# Tuning a minibinder against UPF0237 protein lin0537

The site on UPF0237 protein lin0537 posed a problem of mixed chemistry. Its β-strands interspersed nonpolar side chains with polar and charged ones, flanked by a helix and an acidic loop residue. Covering such a surface means balancing the reward for burying hydrocarbon against the cost of stripping water from polar groups.

Target sequence: MRAVLTVIGKDNVGIVAGVSNKLAELNINIVDVSQTIMDGYFTMMMMCDISQITKEFDEVKTELTGKGEELQVKIHIQREEIFNAMHKL

Starting binder, 92 residues: SGEEHWFRFLVFVALEELEEFADELSPEALRKIQEIKEAAMDPGVSPEEIIEMYDELMEAMRGASKMVRNGAQFLRQQLIKALRRVQRERAQ

All structures and binding outcomes here were produced by a model, and none was measured. Each variant was built on the current lead, initially the starting binder, and compared with it.

## 1. His5→Trp and Asn70→Asp

His5, in binder helix 1, lay against target Phe83 and hydrogen-bonded to Asn84. Asn70, in helix 4, hydrogen-bonded to the backbone of target Met38. The pair was predicted to be detrimental to binding and was dropped.

Both hydrogen bonds disappeared, and Trp5 touched only target Asn84. Either mutation could have been responsible.

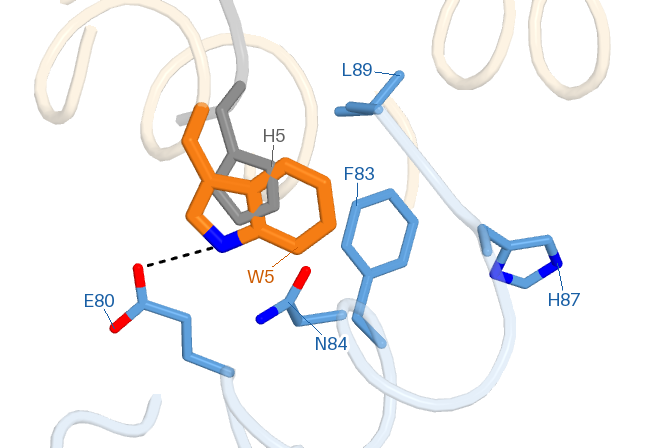
His5→Trp near target Phe83 and Asn84, with the old side chain gray, the new one orange and target residues blue. These views use one predicted model apiece and draw its polar contacts as dashes; some don't hold up in repeat predictions, and the text doesn't count them.

## 2. Met41→Phe

Met41, in binder helix 2, rested on Phe83, Met86 and His87 of the target helix. This variant was no different from the current lead in modelled binding and was not kept.

Phenylalanine met the same three residues, suggesting that its ring offered nothing beyond methionine.

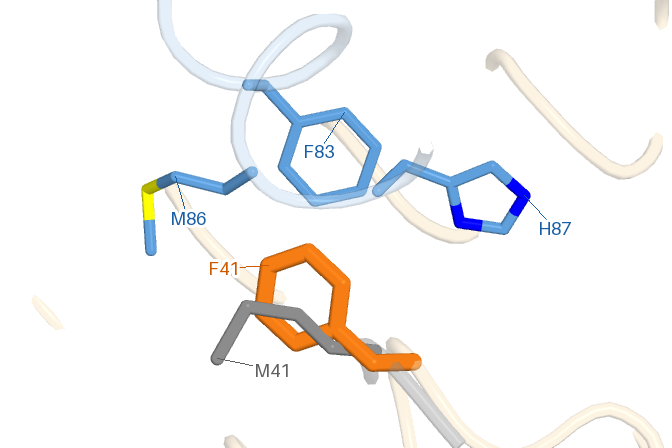
Met41→Phe beside target Phe83, Met86 and His87.

## 3. Phe9→Asp and Phe21→Gln

In binder helix 1, Phe9 nestled among target Val4, Gln78, Arg79, Glu80 and Phe83, while Phe21 covered target Ile8 and Lys74. The variant's computed affinity was far lower, so the lead stood.

No reliable bound arrangement emerged, leaving no contacts to inspect. Burying a carboxylate near target Glu80 would plausibly be costly, but two rings were removed together and neither loss was isolated.

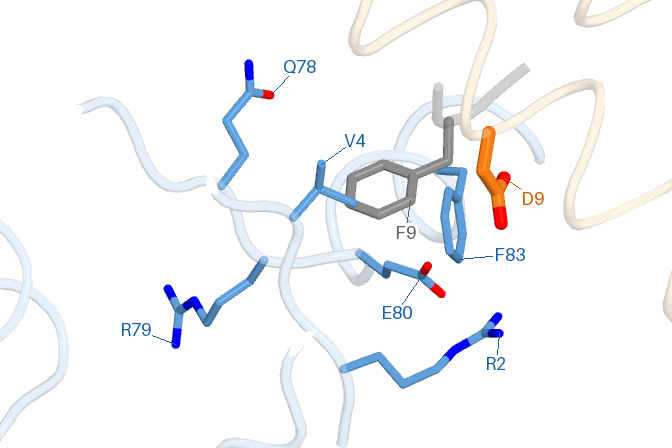
Phe9→Asp with target Val4, Gln78, Glu80 and Phe83.

## 4. Phe74→Met

Phe74, in binder helix 4, spanned two target strands, from Ser34 to Thr36 and Thr43 to Met45. The prediction classed this mutation as affinity-reducing, and phenylalanine stayed.

Met74 reached only target Thr36, Met38 and Thr43. A flexible chain probably covered the sheet less well than a broad ring, and two new salt bridges elsewhere did not compensate.

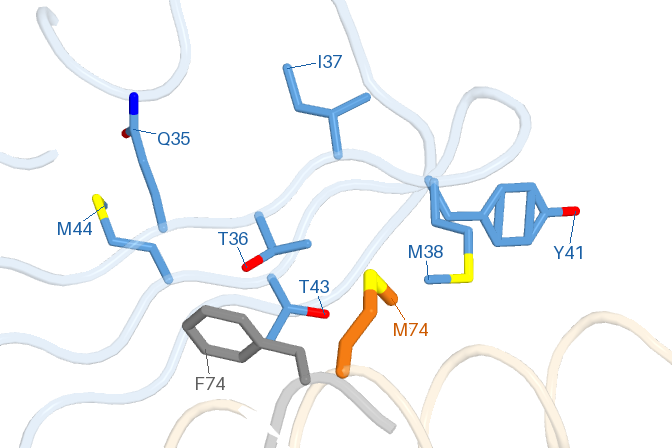
Phe74→Met over target Thr36, Met38 and Thr43.

## 5. Met41→Phe and Asn70→Tyr

Binder Met41 leaned on the target helix, while Asn70 touched only target Met38. Together, the mutations pushed predicted binding sharply upward, and both entered the current lead.

Phe41 kept methionine's partners. Tyr70 lay against target Met38, Asp39 and Tyr41 and hydrogen-bonded to Asp39, which also gained a salt bridge with binder Lys66. Since Met41→Phe alone had been neutral, tyrosine probably drove the gain by covering more of this largely nonpolar patch.

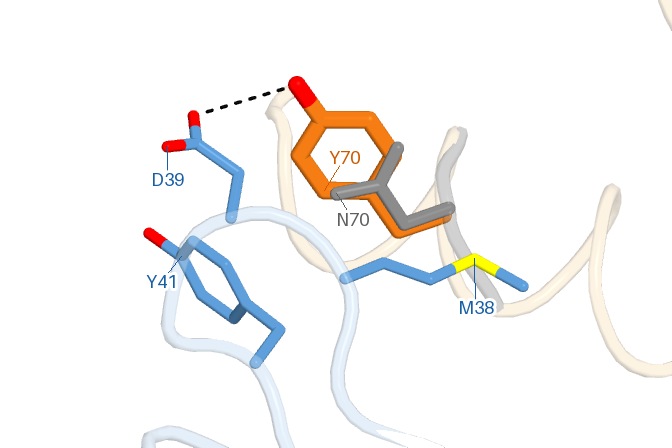
Asn70→Tyr beside target Met38, Asp39 and Tyr41.

## 6. Gln78→Glu

The binder's Gln78, in helix 4, hydrogen-bonded to target Ser34 and touched Met45. With this mutation, binding was expected to stay level, and the lead was unchanged.

Glutamate preserved both interactions, presumably because either side chain can accept a hydrogen bond from serine.

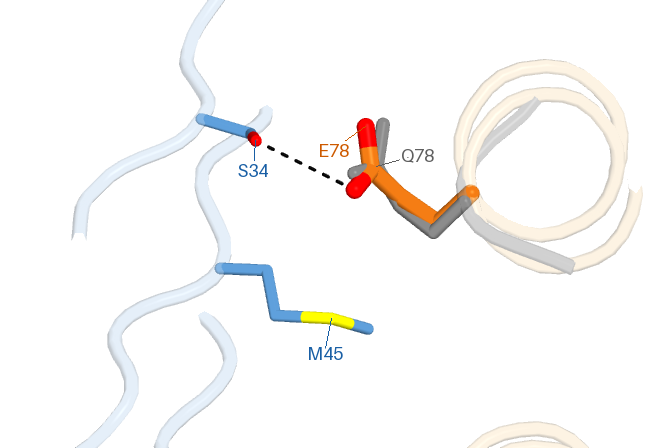
Gln78→Glu near target Ser34 and Met45.

## 7. Phe12→Tyr and Tyr70→Leu

Phe12, in binder helix 1, contacted target Phe83 and Met86, while Tyr70 covered target Met38, Asp39 and Tyr41. The pair was predicted to be neutral for binding and was not adopted.

Tyr12 retained both partners. Leu70 lost target Asp39 but held Met38 and Tyr41, suggesting that nonpolar coverage mattered more than tyrosine's hydrogen bond.

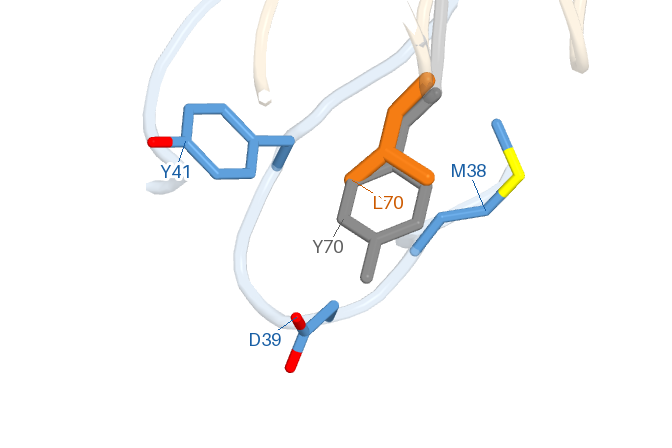
Tyr70→Leu with target Met38, Asp39 and Tyr41.

## 8. Ala40→Phe and Phe41→Arg

In binder helix 2, Ala40 grazed target His87, and Phe41 sat against target Phe83, Met86 and His87. This variant was modelled as binding about as well as the current lead, which remained in place.

Arg41 only brushed target Met86, but Phe40 now reached Phe83. The new ring may have offset the loss of its neighbour.

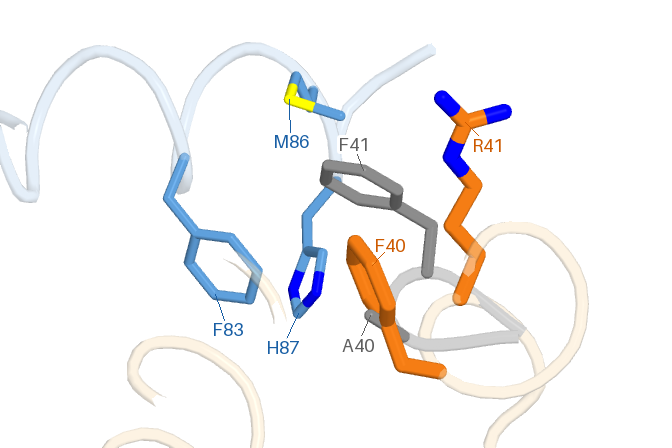
Ala40→Phe and Phe41→Arg near target Phe83, Met86 and His87.

## 9. Glu17→Met

Glu17, in binder helix 1, hydrogen-bonded to target Thr6 and His76 and lay against Ile8. The variant's predicted affinity was higher, and it became the current lead.

Met17 stretched across target Thr6, Val7, Ile8, Lys74 and His76, while binder Glu16 took over hydrogen bonding to His76. The gain may have come from removing a partly buried charge, whose hydrogen bonds need not repay the cost of shedding water.

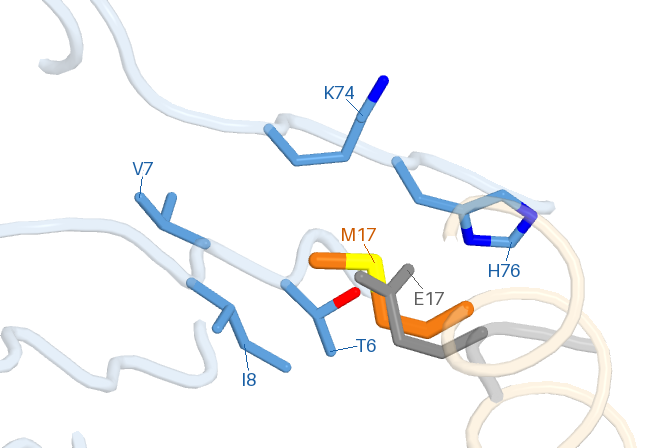
Glu17→Met over target Thr6, Val7, Ile8, Lys74 and His76.

## 10. Met17→Ser and Glu20→Asp

Binder Met17 covered the strands around target Thr6, and Glu20, a helical turn away, touched target Lys74. The pair was computed to be affinity-neutral and was not carried forward.

Ser17 hydrogen-bonded to target Thr6, and Asp20 to target His76. These bonds may have replaced the lost packing, or being uncharged may have mattered more than bulk at position 17.

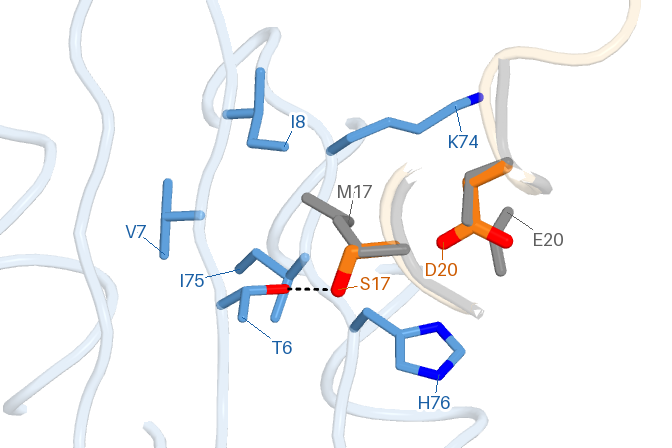
Met17→Ser and Glu20→Asp near target Thr6, Lys74 and His76.

## 11. Tyr70→Phe

In the current lead, Tyr70 touched target Met38, Asp39 and Tyr41, now without its hydrogen bond. Removing the hydroxyl left predicted binding essentially unmoved, and tyrosine stayed.

Phe70 kept all three partners, further evidence that the hydroxyl was dispensable.

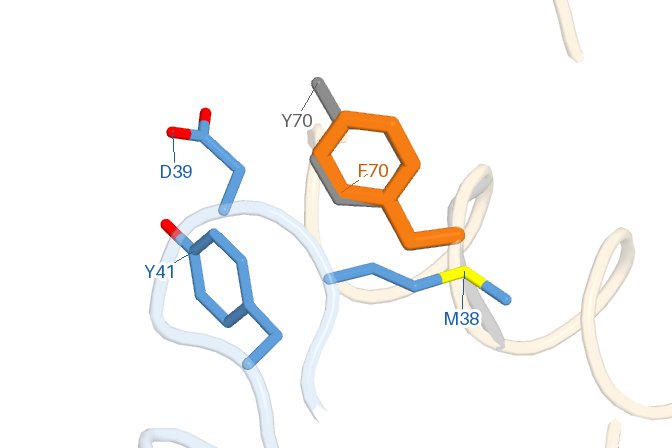
Tyr70→Phe beside target Met38, Asp39 and Tyr41.

## 12. Met67→Glu and Gln73→Glu

In binder helix 4, Met67 contacted target Gly9 and Tyr41, and Gln73 met target Met38. With both replaced, binding was expected to match the current lead, which was retained.

The glutamates kept those contacts. Perhaps their charged tips could still reach water while their methylene groups touched the target.

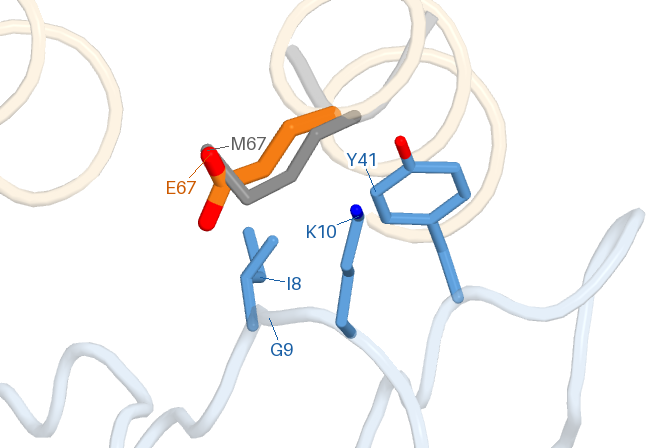
Met67→Glu near target Gly9, Lys10 and Tyr41.

## 13. Phe9→Met and Met17→Tyr

Binder Phe9 bridged the target's sheet and helix, while Met17 lay across its strands. The pair was predicted to harm binding and was discarded.

Met9 lost target Val4 and Arg79, and Tyr17 touched only target Ile8. Methionine may have filled the ring's space poorly, or tyrosine may have been too bulky; the effects could not be separated.

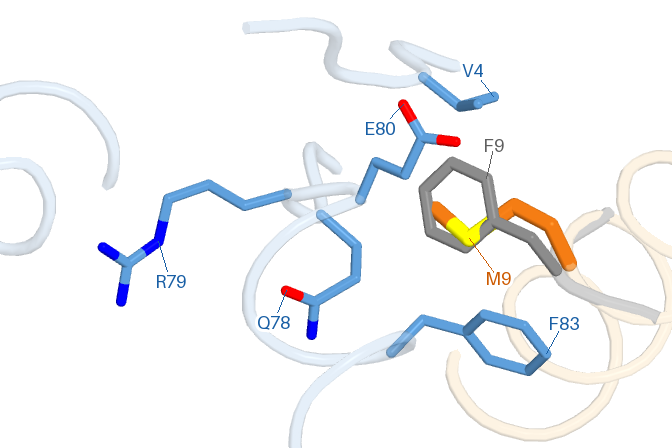
Phe9→Met among target Val4, Gln78, Arg79, Glu80 and Phe83.

## 14. Gly71→Asp

Gly71, in binder helix 4, made only glancing contact with target Ile8 and Thr43. This variant was modelled as a weaker binder, so glycine stayed.

Asp71 pressed against target Ile8, while binder Glu16 lost target His76 and binder Met17 lost target Thr6. Adding bulk and charge beside a nonpolar residue probably cost hydration and disturbed the fit of helix 1.

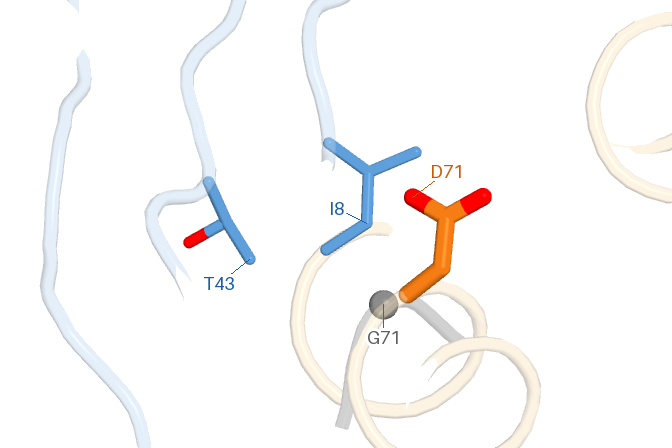
Gly71→Asp beside target Ile8 and Thr43.

## 15. Leu75→Met

Leu75, in binder helix 4, scarcely reached target Thr6, Ile8 and Met45. The variant's computed affinity was about the same, and leucine was kept.

Met75 settled against target Met45, but this exchange of similar nonpolar side chains apparently added little overall.

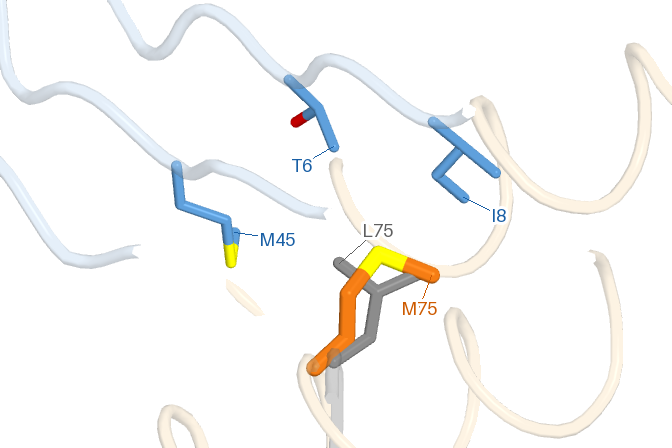
Leu75→Met near target Thr6, Ile8 and Met45.

## 16. Phe41→Thr

Binder Phe41 rested on target Phe83, Met86 and His87. The prediction classed this mutation as affinity-neutral, leaving the lead unchanged.

Thr41 gave up target Met86 but kept the other two, suggesting that this position did not need a large side chain.

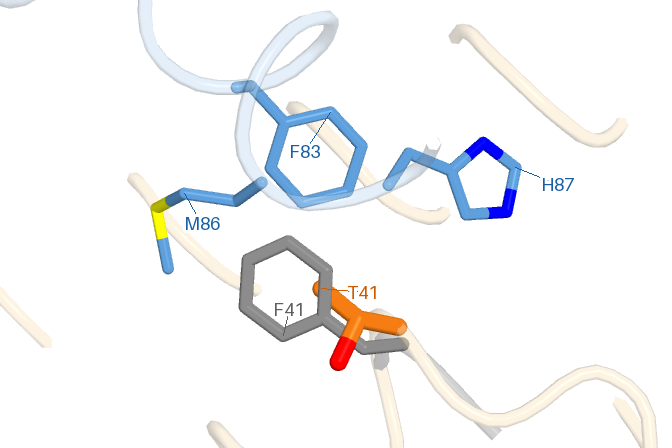
Phe41→Thr beside target Phe83, Met86 and His87.

## What this target wanted from a binder

The best design was variant 9, carrying Glu17→Met, Met41→Phe and Asn70→Tyr. It was predicted to bind far better than the starting binder, with a confidently modelled interface.

Final sequence: SGEEHWFRFLVFVALEMLEEFADELSPEALRKIQEIKEAAFDPGVSPEEIIEMYDELMEAMRGASKMVRYGAQFLRQQLIKALRRVQRERAQ

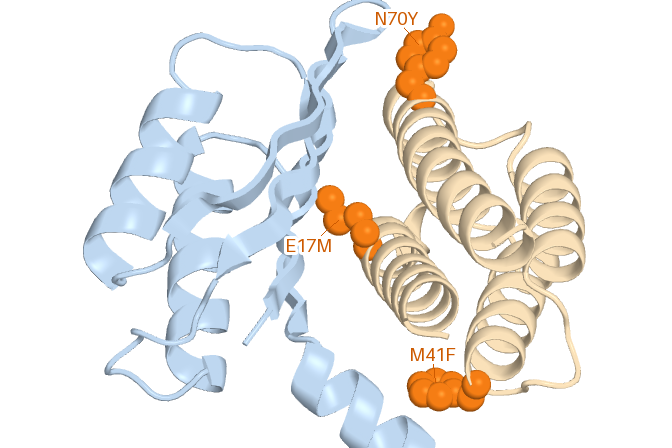
The final complex, with the target pale blue, the binder pale orange and side chains differing from the start as orange spheres.

Binder helices 1 and 4 carried most of the interface. The predictions favored a sizeable hydrophobic side chain at binder position 70, against target Met38 and Tyr41, with no need for a hydroxyl. At binder position 17 they favored an uncharged residue: methionine, or serine when accompanied by Asp20. They also favored keeping binder Phe74 across the strands and, less certainly because it only changed in pairs, Phe9 between target Val4 and Phe83.

Binder position 41 was permissive, and positions 67, 73 and 78 tolerated glutamate. The predictions argued against replacing Gly71 with aspartate and, on paired evidence only, against aspartate at binder positions 9 or 70 and tyrosine at 17. Overall, they favored snug, uncharged coverage of the sheet's nonpolar patches.